# Tuning a helical minibinder against a phage tail protein

The target was a phage tail protein from Burkholderiales, possibly a single domain of it: MTKTNAKKFSLSVAPTFKAPVAIAIPGAGEAQIIFTFKHRTKDELKEFMESLKAADTEDGPNDADVLLDIASGWDLDEPFDAASLEMLTQRYMGAAQAVIGAYFGELTGARTKN

The starting design was a 67-residue minibinder: NIIEDLLKNILNFIKFVIELAKKIEEDKDDDDDDDDDDVDDIIHLLTQMITIQIRFAIRVIRRMLRQ

Predicted structure:
């Protein structure tokens, strides 16, 4: 039960991790959603970013699909699926950007302590 | 204000990346005679992340202006 500080020395199972994402609410400040993100190795992250660049057209990337690719759950009452993510990203236009930023921050250790 | 929120998120991440890059350079104690290729690789990764953050913000703005 006592783990040595959640390292990524897990060799057999790709771990997930939870992180809060602040989503701006029009006229009401921010709400926090805790996403369950998929851990990615450096090479996997490079592939992910390359896929975003290849699909980065005016018609191309679907925000909900991107979020489904990097996360497997959240702490909202709604199910974690494409329809709910479509509602999130349609209703809160900055949500995809905020979620991806938090994902990058966690993967790179942007929240390292001082 | 959605635009301010988009910019705040980008600026916070950029600030983190800049501080990280400075720490890497200042933490050379002696010399950075050991730039395993990993340092270059990490900086490139961080730069791509910033670019993606900006692209997502631009997509939001374009959608607001087009419709």
């Amino acid at each position: 039960m006592t783990k040595t500080n959640a390292k990524k020395f897990s060799l057999s199972v790709a771990p997930t991790f939870k992180a809060p994402v602040a989503i701006a609410i029009p006229g009401a400040g921010e709400a926090q959603i805790i996403f369950t993100f998929k851990h990615r190795t450096k090479d996997e992250l490079k592939e992910f970013m390359e896929s975003l660049k290849a699909a980065d057209t005016e018609d191309g990337p679907n925000d909900a699909d991107v979020l489904l690719d990097i996360a497997s759950g959240w702490d909202l009452d709604e199910p974690f699926d494409a329809a709910s993510l479509e509602m999130l990203t349609q209703r809160y236009m900055g949500a995809a950007q905020a979620v991806i930023g938090a994902y990058f921050g966690e993967l790179t250790g942007a929240r390292t302590k001082n | 204000n959605i635009i301010e929120d988009l910019l705040k998120n980008i600026l916070n991440f950029i600030k983190f990346v800049i501080e990280l890059a400075k720490k890497i350079e200042e933490d050379k104690d002696d010399d950075d005679d050991d730039d395993d290729d990993d340092v270059d690789d990490i900086i490139h990764l961080l730069t791509q992340m910033i670019t993606i953050q900006i692209r997502f913000a631009i997509r939001v703005i374009r959608r607001m202006l087009r419709q």

The site was largely helical. Binder helix 1 ran past target A24, E30 and Q97 toward the loop around A110. Helix 2 covered a nonpolar surface that included target M49, M93, I100 and F104, bordered by target K42 and K46 at one end and D56 and D63 at the other.

All structures and binding effects described here were computed rather than measured. Each step applied a pair of swaps to the current lead, the best design up to that point. Residues belong to the binder unless marked as the target's.

## The lysine edge and the target loop

Step 1, N9T+L45K, made predicted binding far weaker. N9 had formed a hydrogen bond with target Q97, and L45 had rested against target L45, K46 and M49. The variant could not be placed reliably on the target. A lysine on that nonpolar patch, beside target K46, was plausibly unfavorable, although shortening N9 may also have mattered.

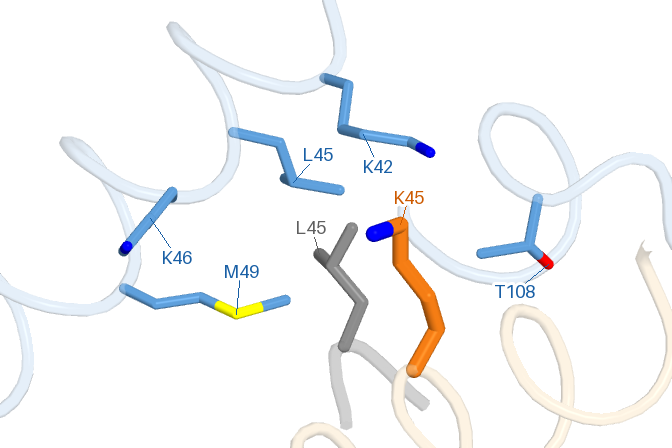
L45K is shown near target K42, L45, K46 and M49, with the old side chain gray, the new one orange and target residues blue. Each close-up shows one of several predicted models, with close polar atoms joined by dashes; the description keeps to bonds found in a majority of the models.

In step 2, F16A+L45I brought a predicted gain and became the current lead. F16 had touched target G109 and A110, whereas A16 lay along target A110, R111 and T112, and L20 now reached target A110. I45 kept target K46 and M49 while exchanging target L45 for K42. The small alanine may have let the loop settle against helix 1, but either swap could have supplied the gain.

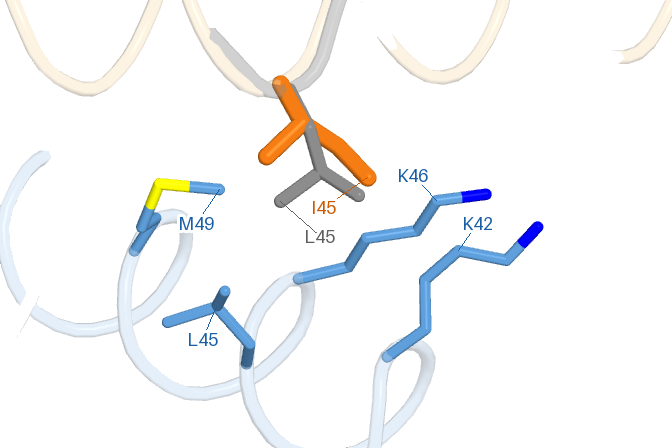
L45I is shown with target K42, L45, K46 and M49.

## Around target M93 and Q97

Step 3, L46T+V60F, was predicted to be very harmful. L46 had leaned on target T108 and V60 on target M93, and no dependable arrangement of the complex emerged afterward. Threonine offers less nonpolar surface than leucine, while phenylalanine needs much more room than valine, so both lost packing and crowding were possible.

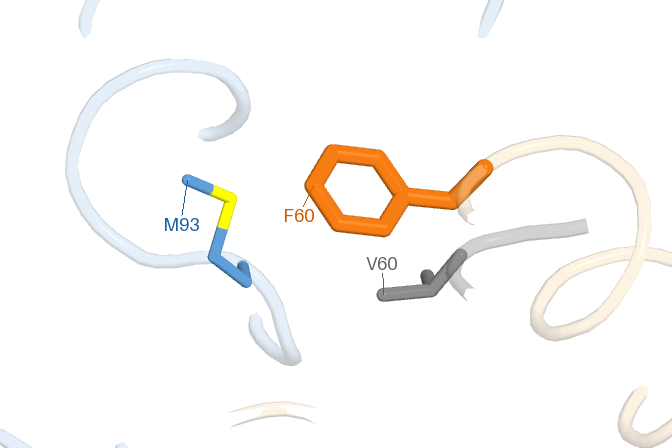
V60F appears beside target M93.

With L20S+V60F in step 4, predicted affinity fell sharply. L20 had contacted target T108 and A110, V60 had met target M93, and the variant's position was again uncertain. The recurrence of V60F cast suspicion on a ring at that site, though it was never tested alone, and serine could hardly replace leucine's packing.

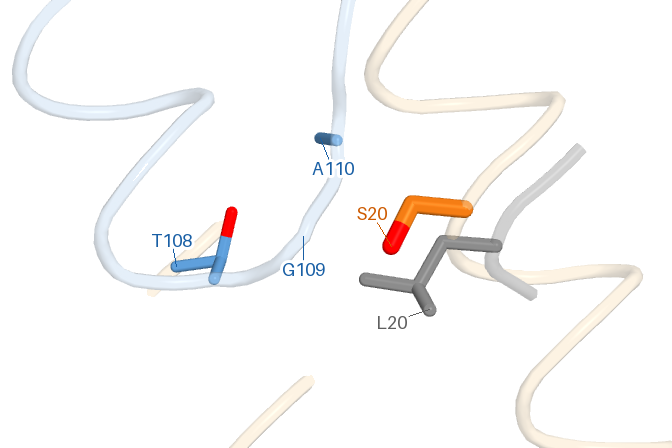
L20S is drawn with target T108, G109 and A110.

L6N+R63Y, in step 5, gave a predicted loss. L6 had nestled against target Q97 and hydrogen-bonded to it through the backbone. N6 still made a hydrogen bond there, but the packing disappeared, as did the bond from N9. Y63 traded arginine's salt bridge with target D63 for contact with target M93. The new interactions apparently did not repay those given up.

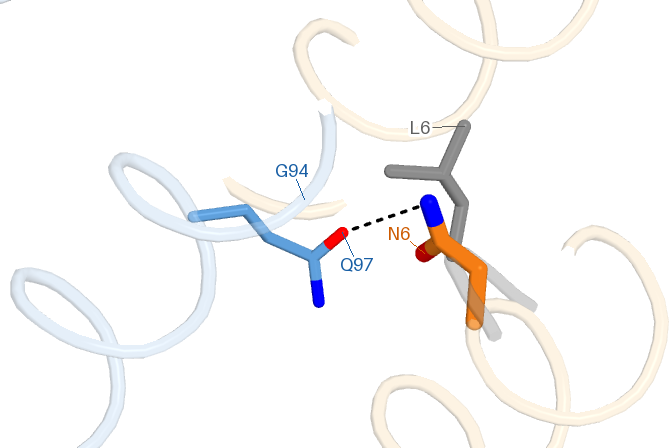
L6N is shown near target G94 and Q97.

Step 6 introduced L20I+F56D, and predicted binding was much weaker. L20 had adjoined target T108 and A110, and the F56 ring had covered target A96, Q97 and I100. No trustworthy complex was obtained for the variant. Burying a carboxylate in place of a ring costs favorable interactions with water, making F56D the likelier cause, although isoleucine's different shape could have contributed.

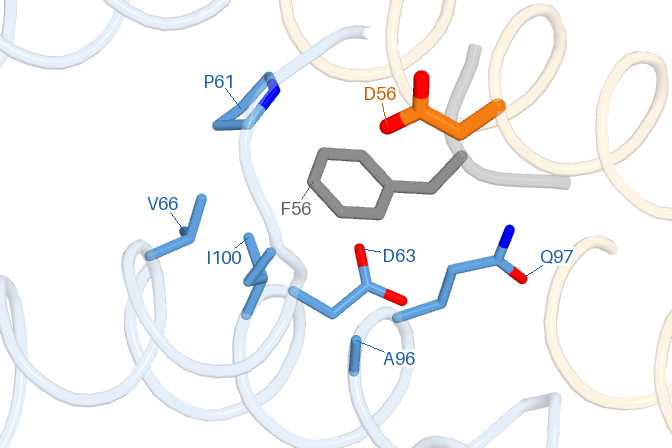
F56D appears among target D63, V66, A96, Q97 and I100.

## The central face around target F104

After M49A+R55A in step 7, predicted affinity rose, and this design became the current lead. Binder M49 had spanned target L45, M49, F104 and T108, of which A49 retained only F104. A55 merely grazed target D56, where arginine had formed a salt bridge, and R59 left target G60. These diminished contacts did not explain the gain. Alanine's preference for helices, or relief of crowding, may have helped.

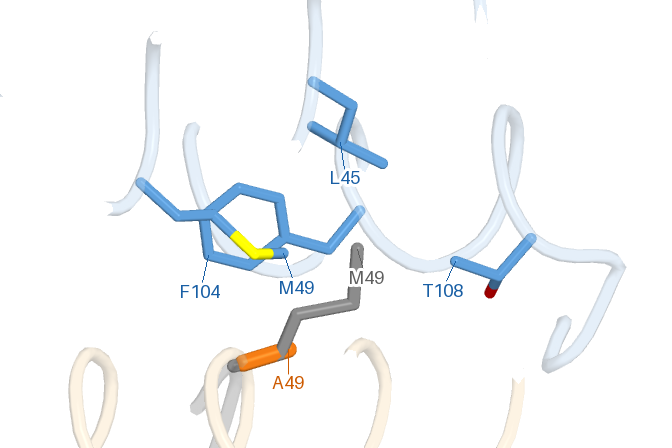
M49A is drawn with target L45, M49, F104 and T108.

Step 8, F13Y+F56G, produced a large predicted loss. Y13 preserved the contact with target F104 and added hydrogen bonds to the backbone of target G101 and G105. Glycine, however, abandoned the ring's site on target A96, Q97 and I100. L6 and N9 also lost their bonds to target Q97, although Q53 gained one. Together with step 6, this suggested that F56 was an anchor whose removal extra hydrogen bonds could not offset.

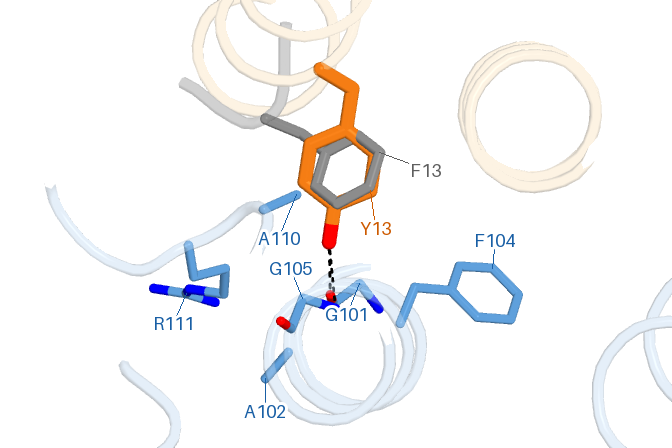
F13Y is shown alongside target G101, F104 and G105.

## The rim of the site

In step 9, I45V+A55L left predicted binding about the same, and the current lead was retained. V45 held on to target K46 and M49 but lost target K42, which also lost its salt bridge with binder D38. L55 reached target K53 and D56, where alanine had made little contact. Either both nonpolar swaps were tolerated or their effects cancelled.

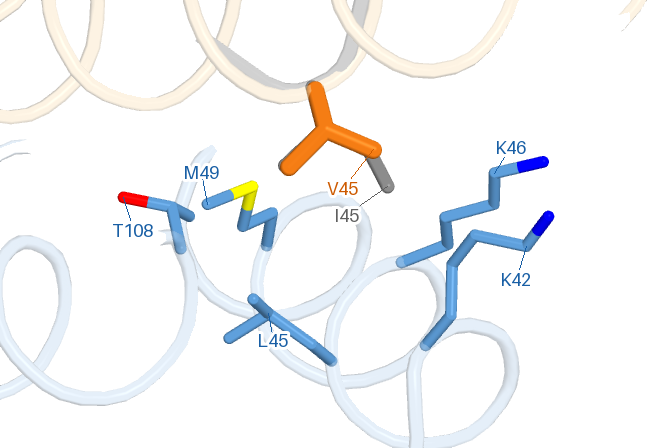
I45V appears with target K42, L45, K46 and M49.

D5A+D27E, in step 10, was predicted to be harmless but was not carried forward. The contact between D5 and target A24 became marginal with alanine, and position 27 had no lasting partner as either acid. Neither side chain seemed to contribute much.

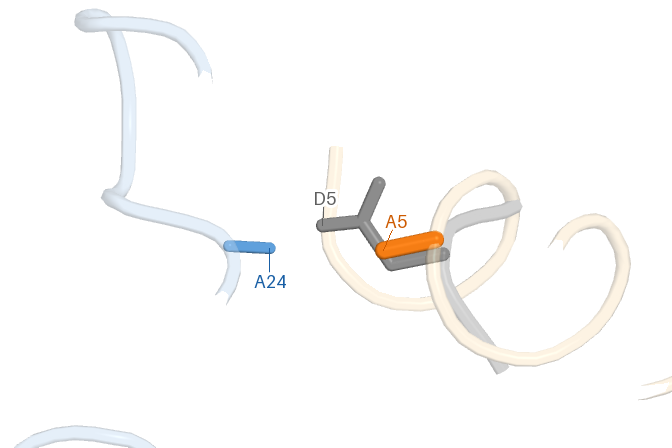
D5A is drawn next to target A24.

Step 11 combined I2L+R59N, and predicted affinity held roughly steady, leaving the current lead in place. L2 met target M93 as isoleucine had. N59 gave up both a salt bridge with target D63 and a hydrogen bond to the backbone of target P61, while F56 gained target V66. Water competes well for exposed polar groups, which may explain why these links seemed dispensable.

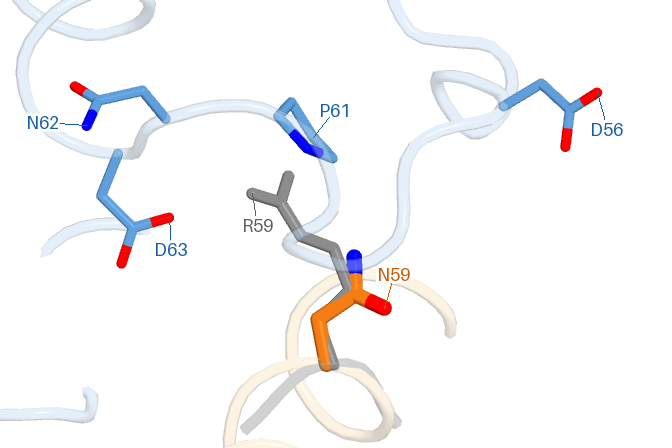
R59N is shown near target D56, P61 and D63.

## The patch around target M49

With L20N+I52K in step 12, predicted binding became far weaker. L20 had touched target A110, and I52 had sat among target M49, L52, K53 and F104. The variant had no reliable placement. Lysine would bring charge into a mostly nonpolar pocket beside another lysine, a plausible penalty on top of any packing lost at position 20.

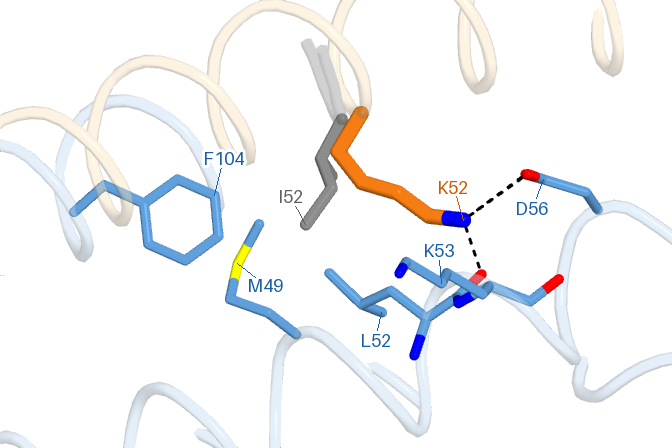
I52K appears among target M49, L52, K53 and F104.

Step 13, I2F+I45Q, was predicted to be severely harmful. I2 had contacted target M93, and I45 had lain against target K42, K46 and M49; the new complex was too uncertain to interpret. Lysine stems, like methionine, offer nonpolar surface. This could explain why designs with leucine, isoleucine or valine at position 45 fared better than those with lysine or glutamine, though the accompanying swaps remained possible causes.

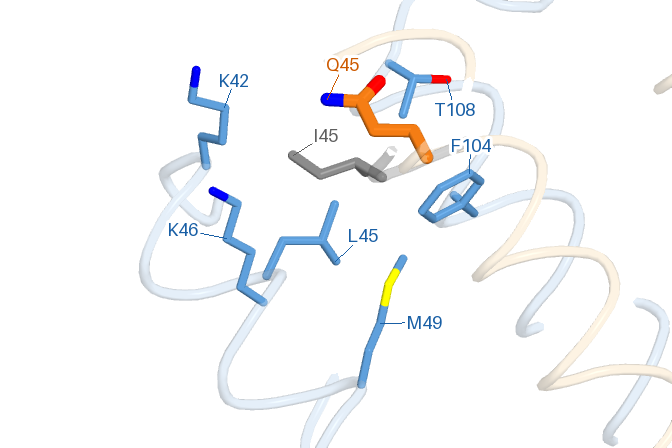
I45Q is drawn with target K42, L45, K46 and M49.

## The target loop and the helix before it

In step 14, A16I+L20A lowered predicted affinity. A16 had touched target A110 and R111, but I16 kept only A110, a residue that the shortened position 20 no longer reached. The salt bridge from D38 to target K42 also vanished. Added bulk at 16 and reduced reach at 20 may each have loosened the fit.

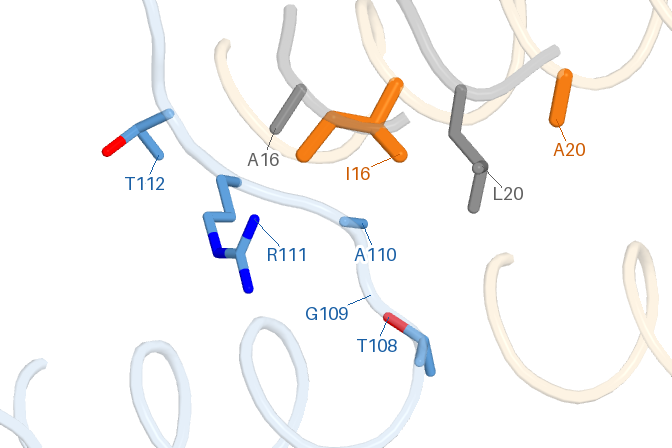
A16I+L20A is shown along target T108 through T112.

A16V+M64I, in step 15, led to weaker predicted binding. I64 preserved methionine's contact with target M93. V16 kept target A110 but lost target R111, and L20 separated from target A110, while F13 and Q53 gained contacts elsewhere. Designs with phenylalanine, isoleucine and valine at position 16 had now all trailed those with alanine, suggesting limited room beside the loop.

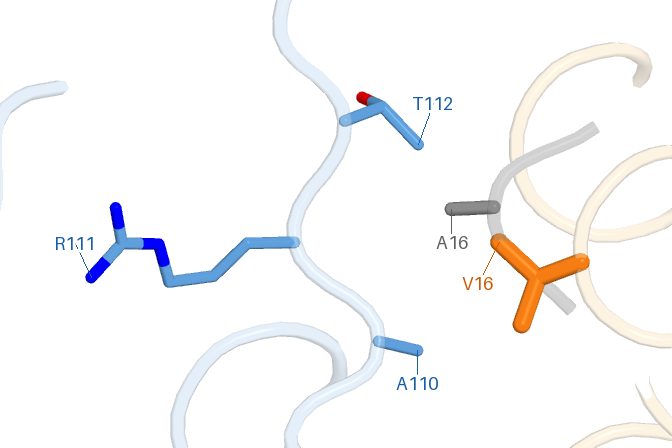
A16V appears beside target A110, R111 and T112.

Step 16, V17A+Q53M, was predicted to be helpful and became the current lead. Position 17 only brushed target A110 before and after. Q53 had lain against target Q97 and hydrogen-bonded to its backbone. M53 kept the packing, bonded to target Q97 through its own backbone and extended to target G101, while F56 gained target V66. A flexible nonpolar chain may suit the surface left open by a glycine, although the two swaps were not separated.

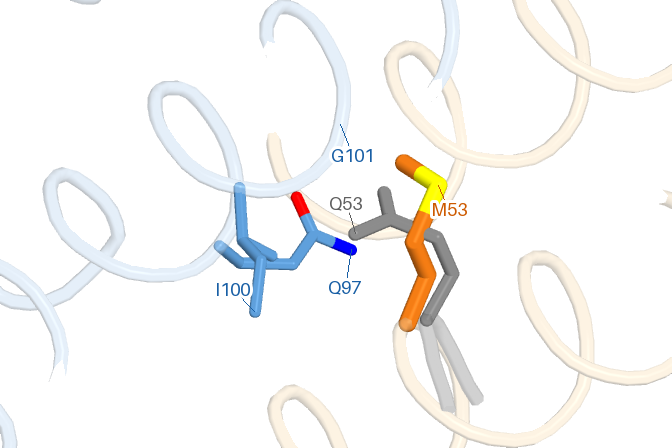
Q53M is drawn with target Q97, I100 and G101.

## The whole interface

The best design overall carried F16A+V17A+L45I+M49A+Q53M+R55A, and its predicted binding was far stronger than at the start, with a confidently modelled interface.

Its sequence was: NIIEDLLKNILNFIKAAIELAKKIEEDKDDDDDDDDDDVDDIIHILTQAITIMIAFAIRVIRRMLRQ

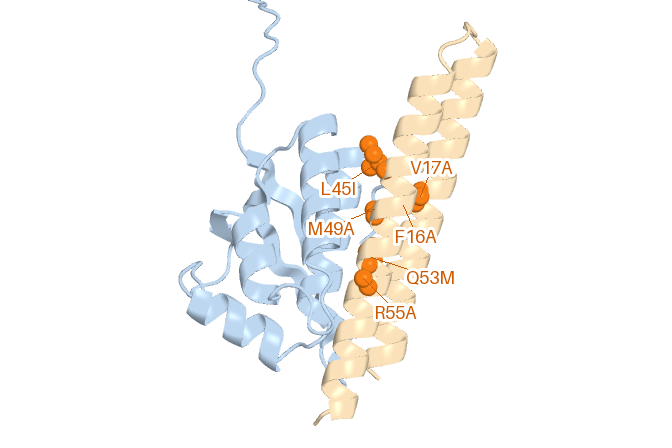
The final complex is shown with the target pale blue, the binder pale orange and side chains that differ from the start as orange spheres.

The predictions favored a nonpolar stripe along helix 2: a medium aliphatic residue at 45 against target K46 and M49, isoleucine at 52 near target L52 and F104, and phenylalanine at 56 over target A96, Q97 and I100. Alanine at 49, methionine at 53 and a compact valine at 60 filled out that face. On helix 1, they favored alanine at 16 and leucine at 20 beside the target loop, with F13 on target F104 and both L6 and N9 engaging target Q97.

Because swaps came in pairs, these individual preferences remained inferences. The salt bridges from positions 55 and 59 appeared optional. The changes to avoid, according to the predictions, were polar or charged side chains at 45 and 52, removal of the ring at 56, and extra bulk at 16 or 60.